# Shaping a minibinder against the cysteine protease Prp

The target is Prp, a ribosomal processing cysteine protease from Bacillota: MTRSKFFIRQGILVGFELRGHSGFGCFGRDIVCAAVSSAALMTANTITEIMGVPADIQEREGFLRVILTDSQANRCRDVLEGFRLHLAEMQKQYPHNIKVIYGGVTNA

The starting binder has 90 residues: MSEEDLDGVEIFIDGGKYPNIVVPRSKNGKRRIFNMTVVAEDEKGRVIYYEPFEVEEEAVEALAKRNVEEYKKKGAKRIIISLVVIEEED

Backbone model:
Amino acid sequence: MTRSKFFIRQGILVGFELRGHSGFGCFGRDIVCAAVSSAALMTANTITEIMGVPADIQEREGFLRVILTDSQANRCRDVLEGFRLHLAEMQKQYPHNIKVIYGGVTNA
Amino acid sequence: MSEEDLDGVEIFIDGGKYPNIVVPRSKNGKRRIFNMTVVAEDEKGRVIYYEPFEVEEEAVEALAKRNVEEYKKKGAKRIIISLVVIEEED
């Protein structure tokens, strides 16, 4: 199961994180895991390479976190909301494969 | 949220109606996760938006604020926010 959290501060999306990548769960038959990973990559690349926003990105095996400042998040609100909506709709169709939650930035 | 921000907004927490979105402190100090359901209606009482959220306690007010602002911009005349505790973490 892919676990996602969208970070919200002062009424806006300021980032997201993905956890629970599993080489076993993403093998060939788990198209939801592959789709989430692809959408997350497209989102992050749009932010950094197309919009030129130097987001704080942490990536390692089975983990991706993207954090934006309030100013950066306002600039990127359409792409962040598009990604959020995409995952929210996927959860409706595949509730056993993806979980979407909303929270605050936990680095404090 | 200000009184003006809550114009046209109805808030329910565990079935009780509240004048403001202020989550009561946990009795036992445990961190809570809520189901937040947001319904927005137009001037004819038609539902124009519906979305359920699973949200951590500390983000409830921020998420509610986002939904109120977004749906008011999209023409909502009535917004109903319902919160139910679904998990307590140790």
């Amino acid at each position: 199961m892919t676990r996602s959290k969208f970070f919200i501060r002062q009424g806006i999306l300021v980032g997201f994180e993905l956890r629970g990548h599993s080489g076993f769960g993403c093998f060939g038959r788990d198209i939801v895991c592959a789709a989430v990973s692809s959408a997350a990559l497209m989102t992050a690349n749009t932010i950094t390479e197309i919009m030129g926003v130097p987001a704080d990105i942490q990536e390692r095996e089975g983990f991706l976190r993207v954090i934006l400042t309030d100013s950066q998040a306002n600039r990127c609100r359409d792409v962040l909301e598009g990604f959020r909506l995409h995952l929210a709709e996927m959860q409706k169709q595949y509730p056993h494969n993806i979980k979407v939650i909303y929270g605050g930035v936990t680095n404090a | 949220m200000s009184e003006e921000d809550l114009d046209g907004v109805e808030i329910f927490i565990d079935g009780g109606k509240y004048p403001n979105i202020v989550v009561p402190r946990s009795k036992n100090g445990k961190r809570r996760i809520f189901n937040m359901t947001v319904v927005a209606e137009d001037e004819k009482g038609r539902v124009i938006y519906y979305e359920p959220f699973e949200v951590e306690e500390e983000a409830v007010e921020a998420l509610a604020k986002r939904n109120v602002e977004e749906y008011k911009k999209k023409g909502a005349k009535r917004i109903i926010i319902s919160l139910v505790v679904i998990e307590e973490e140790d």

The site lies along the target strand running from Lys99 to Gly103. Beside it are Lys5, the turn from Ile8 to Leu13, and a helix carrying Glu81 and Arg84. The binder pairs its third strand with target Tyr102 through backbone hydrogen bonds and lays its first helix against the turn.

Each effect described here rests on a computed interface, and neither structures nor outcomes are measured. Every round makes substitutions in the working design, the best binder so far.

## The paired strand and its neighboring helix

Round 1 makes E51Y, L63V and R66N. Binder Glu51 forms a salt bridge with target Arg84, Leu63 packs against target Ile8 and Tyr102, and Arg66 touches target Gly11 and pairs with Glu81. Predicted affinity falls far below that of the working design. The variant has no reliable pose. Losing two salt bridges while shortening a hydrophobic side chain may be too much at once.

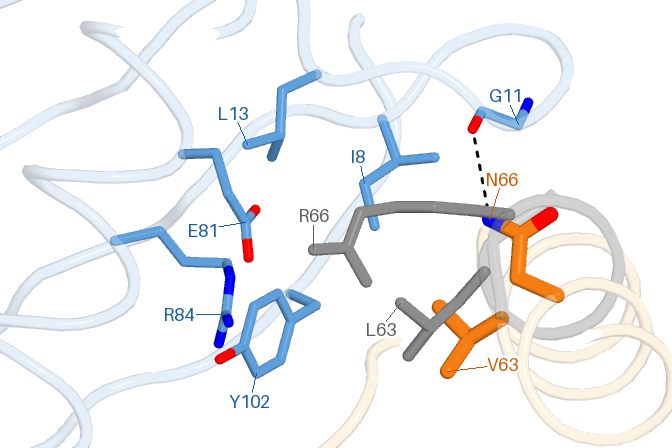
R66N and L63V near target Ile8, Glu81 and Tyr102, with old side chains gray, new ones orange and target residues blue. Dashes in these pictures mark polar contacts in a single prediction; only those that persist from model to model count as bonds in the text.

Round 2 tries F53Y, E54I and E56M. Binder Phe53 rests on target Tyr102, while Glu54 and Glu56 form salt bridges with target Lys99 and Lys5, respectively. The substitutions likely make a much looser binder. Tyr53 keeps the ring contact and the backbone pairing survives, but Ile54 and Met56 only pack against the lysines. Removing both negative charges from this positive patch is a plausible cause.

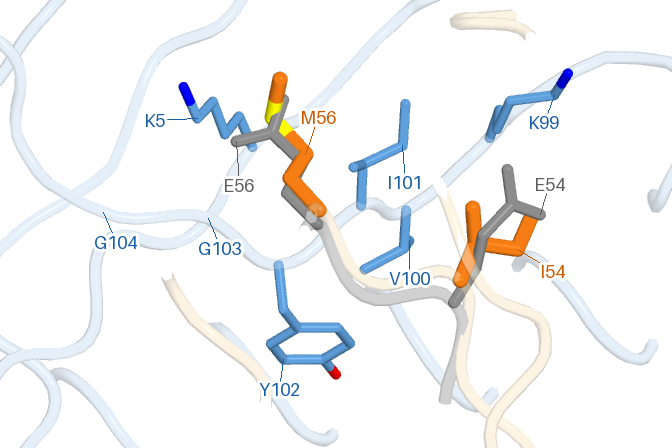
E56M and E54I beside target Lys5, Lys99 and Ile101.

Round 3 combines F53L, E58P and A59V. Binder Phe53 contacts target Tyr102, Glu58 grazes target Gly104, and Ala59 sits against target Gly103. The model says the interface weakens greatly. Leu53 still meets Tyr102 and Val59 adds target Ile8, but Pro58 makes no lasting contact and binder Ala62 loses Ile8. The missing aromatic ring or the proline's backbone constraints could be responsible.

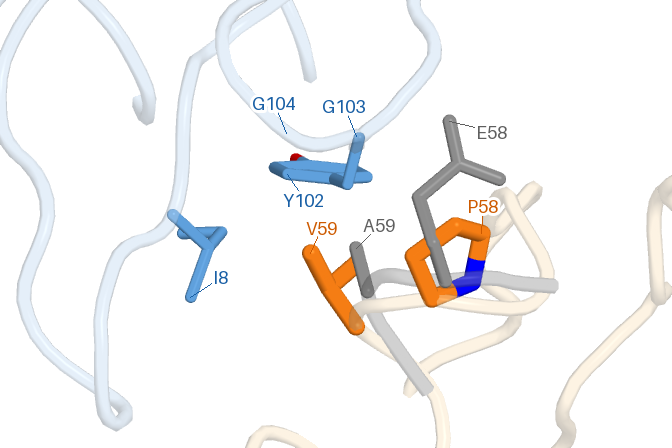
A59V and E58P near target Ile8, Gly103 and Gly104.

## The helix face and its partners

Round 4, still built on the starting sequence, introduces R66Y, E70K and I79A. Binder Arg66 pairs with target Glu81 but lies near the like charge of target Arg84. Binder Glu70 sits close to Glu81, another like-charge pair, and Ile79 has no steady target contact. The substitutions improve predicted binding, and all three enter the working design.

Tyr66 packs against target Gly11 and Leu13 and hydrogen-bonds to both Glu81 and Arg84. Lys70 takes over the salt bridge to Glu81, although it too lies near Arg84, and Ala79 stays off the interface. A tyrosine hydroxyl can both donate and accept hydrogen bonds, which probably suits this mixed-charge patch. The individual contributions cannot be separated.

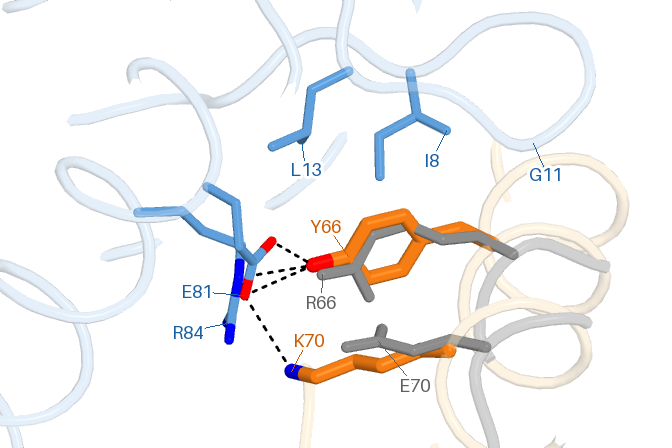
R66Y and E70K facing target Gly11, Leu13, Glu81 and Arg84.

Round 5 makes F53V, A59Y and A62M. Binder Phe53 lies on target Tyr102, Ala59 on target Gly103, and Ala62 against target Ile8 and Arg9. Computed affinity stands far below that of the working design. No dependable pose emerges. Large side chains at two close-fitting alanine positions may hold the helix away from the target, while valine gives up the ring at 53.

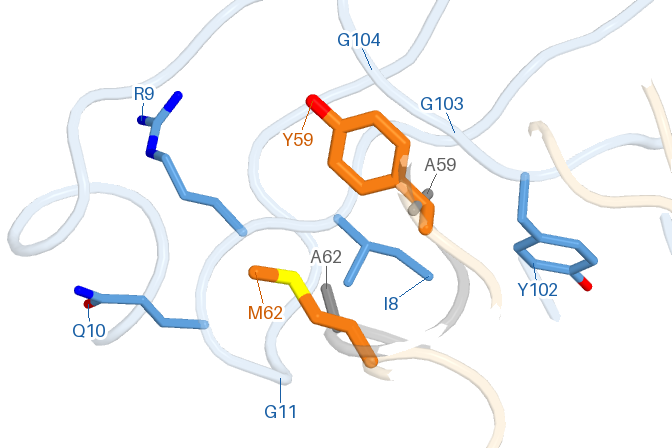
A62M and A59Y near target Ile8, Arg9 and Gly103.

Round 6 tests E54A, E58Q and Y66F. Binder Glu54 contacts target Lys99 and Ile101, Glu58 now hydrogen-bonds to target Asn107, and Tyr66 bonds to target Glu81 and Arg84. The result is likely a far looser binder. Its placement is uncertain, so new contacts cannot be read. Phenylalanine lacks the bonding hydroxyl and alanine offers little packing, and either loss could matter.

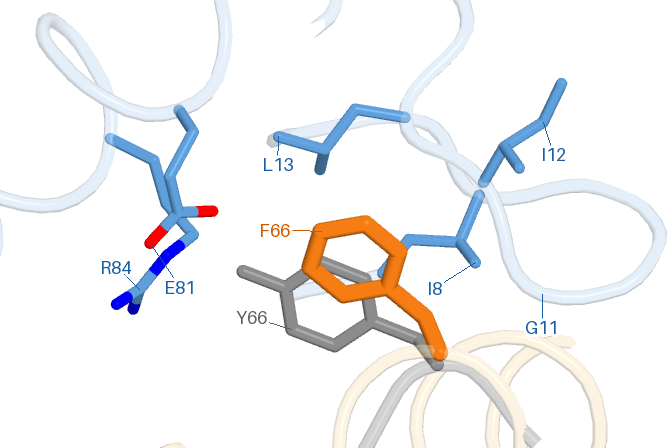
Y66F laid onto the working design's pose, near target Leu13, Glu81 and Arg84.

## From the strand into the helix

Round 7 pairs E56R with A59D. Binder Glu56 forms a salt bridge with target Lys5, a backbone bond with Tyr102 and contacts with Gly103 and Asn107. Binder Ala59 also touches Gly103. According to the model, the interface weakens sharply. The binder shifts and Arg56 has no steady contact, although Asp59 gains a hydrogen bond to the backbone of target Gly104. Repulsion between Arg56 and Lys5 is a likely contributor.

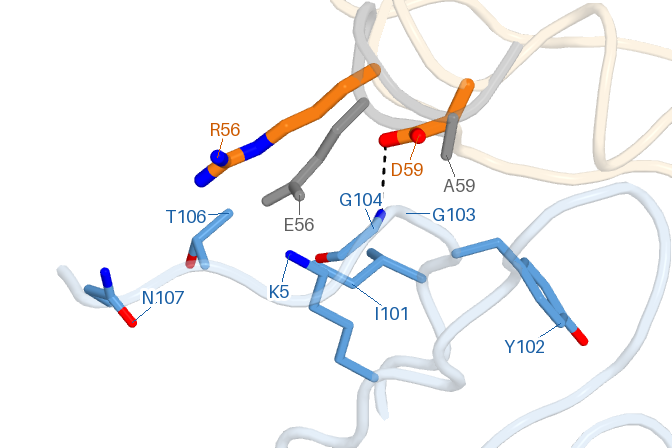
E56R and A59D near target Lys5, Tyr102, Gly103 and Gly104.

Round 8 applies E54L, E58D and A59V. Binder Glu54 meets target Lys99 and Ile101, Glu58 bonds to target Asn107, and Ala59 touches target Gly103. The substitutions have essentially no effect on predicted binding, and the working design stays unchanged. Leu54 loses the salt bridge but keeps the Ile101 packing and backbone bond, Asp58 only brushes target Gly104, and Val59 stays on Gly103. The Lys99 salt bridge thus appears dispensable here, and valine alone is unlikely to explain round 3.

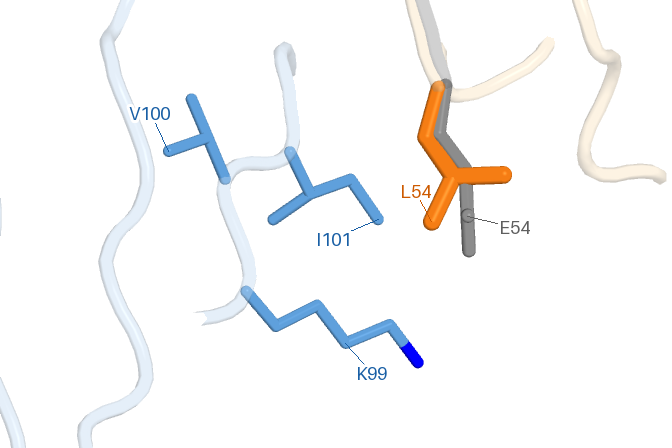
E54L beside target Lys99, Val100 and Ile101.

Round 9 makes F53Y and A62S. Binder Phe53 packs against target Tyr102, and Ala62 against target Ile8 and Arg9. Predicted affinity rises above that of the working design, and both substitutions are carried forward. Tyr53 retains its contact, while Ser62 keeps its packing and adds hydrogen bonds to the backbone of target Arg9, Gln10 and Gly11. A small hydroxyl seems well matched to this turn, although the pair is not tested separately. The gain comes despite binder Glu51 losing its salt bridge to target Arg84.

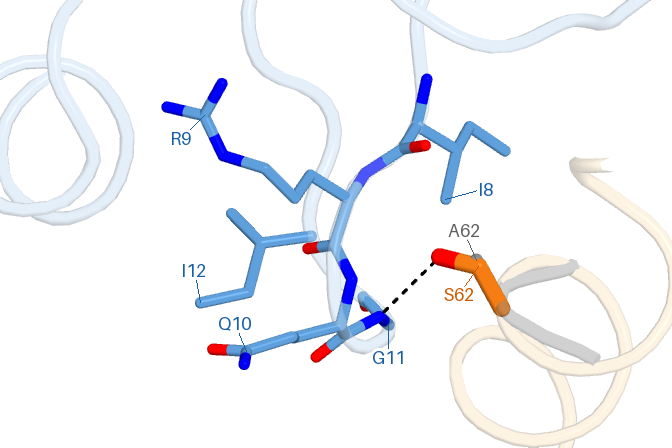
A62S against the target turn from Ile8 to Ile12.

## The middle of the helix and the periphery

Round 10 tries R31F and Y66V. Binder Arg31 has no steady target contact here, whereas Tyr66 touches target Ile8, Gly11 and Leu13 and bonds to Glu81 and Arg84. These changes likely loosen binding greatly. Phe31 makes no contact either, Val66 reaches only Gly11, and binder Ser62 loses target Arg9. Valine appears too short and too nonpolar to stand in for the tyrosine.

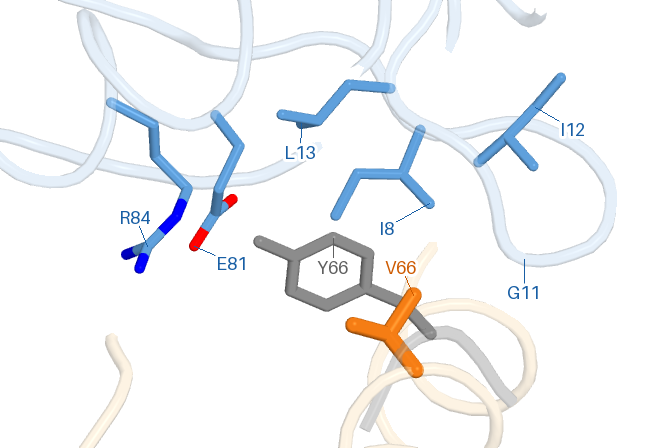
Y66V near target Gly11, Leu13, Glu81 and Arg84.

Round 11 combines E54W, K65N and Y66L. Binder Glu54 contacts target Lys99 and Ile101, Lys65 grazes target Gly11, and Tyr66 spans from the target turn to Glu81 and Arg84. The model indicates a much weaker interface. Trp54 packs without a salt bridge, and Asn65 still just brushes Gly11. Leu66 keeps Gly11 and Leu13 but makes neither hydrogen bond, suggesting that hydrophobic contact is insufficient at 66.

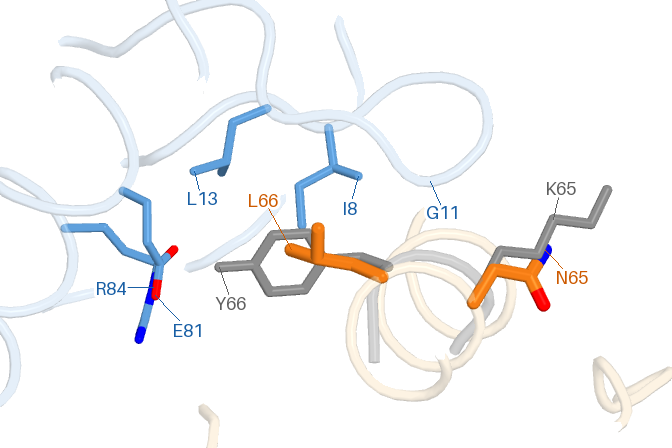
Y66L and K65N near target Gly11, Leu13, Glu81 and Arg84.

Round 12 introduces G15D, R31H and E87R. None of binder Gly15, Arg31 and Glu87 contacts the target steadily. The substitutions improve predicted binding and all join the working design. The new residues make no steady contact either, so the contacts do not explain this gain.

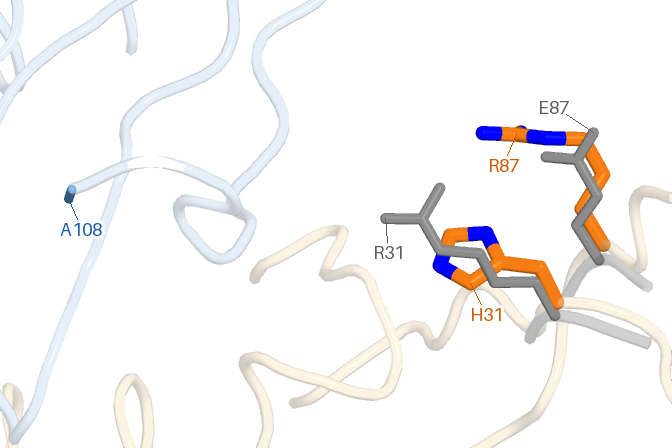
R31H and E87R, shown with target Ala108.

## Around the target turn and Tyr102

Round 13 makes Y53F and S62E. Binder Tyr53 rests on target Tyr102, and Ser62 bonds to the target backbone from Arg9 to Gly11. Computed affinity stands below that of the working design. Phe53 keeps its contact, and binder Glu51 regains its salt bridge to target Arg84. Glu62 still bonds to Gln10 and Gly11 but loses Arg9, so the longer side chain may fit the turn less well.

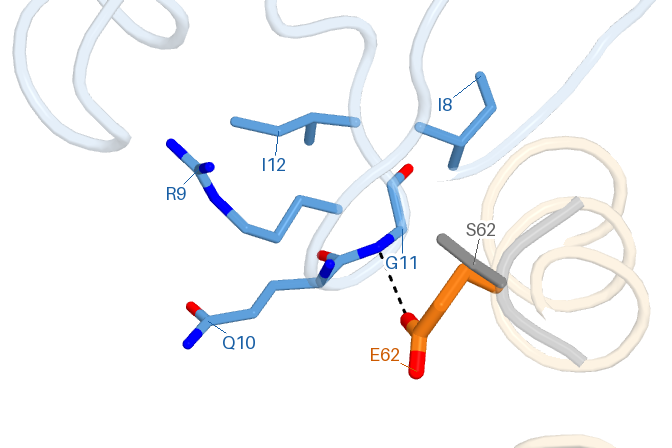
S62E beside target Ile8, Arg9, Gln10 and Gly11.

Round 14 tests E54A, E58A and L63Y. Binder Glu54 meets target Lys99 and Ile101, Glu58 lightly touches target Gly104, and Leu63 packs against target Ile8 and Tyr102. The variant is likely a much looser binder. It settles into no trustworthy pose. Tyrosine may crowd the space that leucine fills, while Ala54 probably sacrifices the packing that Leu54 preserved.

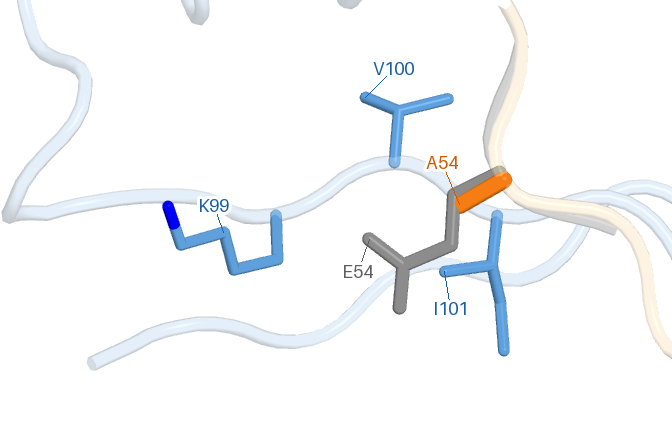
E54A beside target Lys99, Val100 and Ile101.

Round 15 applies V55Y, S62T and Y66F. Binder Val55 contacts target Tyr102, Ser62 bonds to the target turn, and Tyr66 bonds to target Glu81 and Arg84. In the model, the interface weakens severely. The pose is unresolved, as it was with Phe66 in round 6. The missing hydroxyl is again a suspect, but so is added bulk at 55 and 62.

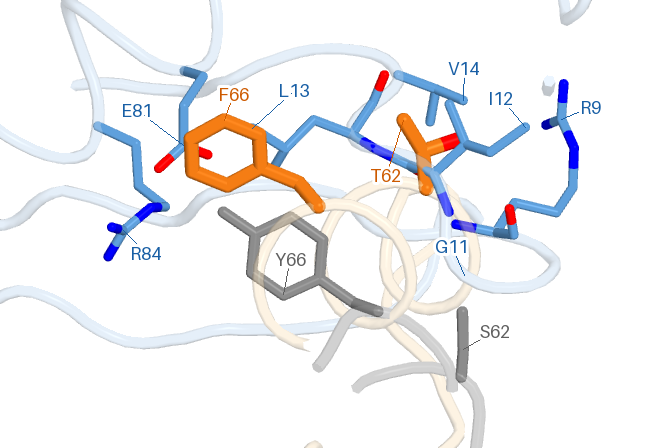
Y66F and S62T laid onto the working design's pose, near target Arg9, Gly11, Glu81 and Arg84.

Round 16 makes E54D, S62V and K70R. Binder Glu54 pairs with target Lys99 and packs on Ile101, Ser62 bonds to the target turn, and Lys70 pairs with target Glu81. The substitutions greatly weaken predicted binding. Asp54 and Arg70 preserve the salt bridges, but Asp54 loses Ile101, Val62 makes no hydrogen bonds to the turn, and binder Tyr66 loses target Arg84. Keeping the charges apparently cannot make up for these losses.

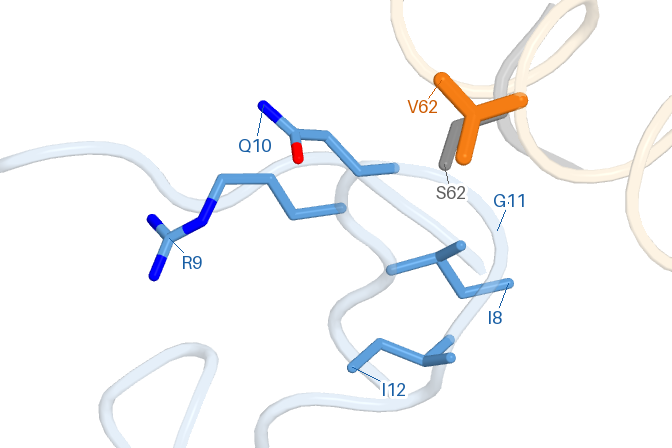
S62V against target Ile8, Arg9, Gln10 and Gly11.

## What the site asks of a binder

The best design comes from round 12 and carries G15D, R31H, F53Y, A62S, R66Y, E70K, I79A and E87R. Its interface is modelled with confidence, and it is predicted to bind far better than the starting design.

Its sequence is: MSEEDLDGVEIFIDDGKYPNIVVPRSKNGKHRIFNMTVVAEDEKGRVIYYEPYEVEEEAVESLAKYNVEKYKKKGAKRAIISLVVIREED

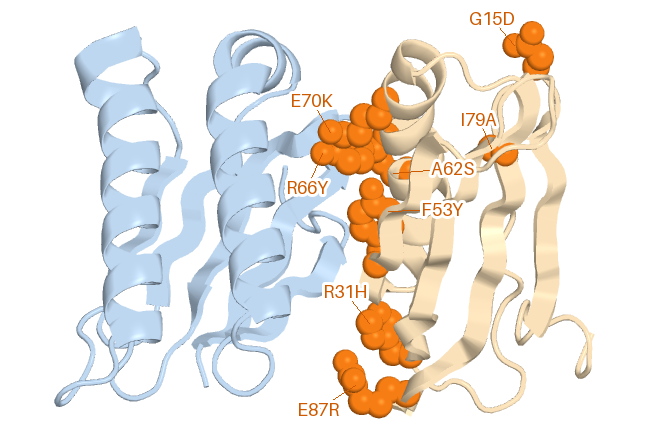
The final complex, with the target pale blue, the binder pale orange and side chains that differ from the start as orange spheres.

Along the binder strand, the predictions favor backbone pairing with target Tyr102, with an aromatic residue at 53 and valine at 55 packed against that tyrosine. Position 54 suits glutamate or leucine, both of which reach target Ile101, and position 56 suits an acid facing target Lys5.

On the binder helix, they favor a small residue at 59 over target Gly103, serine at 62 to bond with the turn's backbone, and leucine at 63 against target Ile8 and Tyr102. Tyrosine at 66 supplies both packing and hydrogen bonds to target Glu81 and Arg84, and lysine at 70 complements Glu81.

The predictions disfavor a positive charge at 56, short side chains at 54, added bulk at 55 or 62, tyrosine at 59 or 63, and a purely hydrophobic residue at 66. Because substitutions were always made in groups, these preferences remain inferences about individual positions.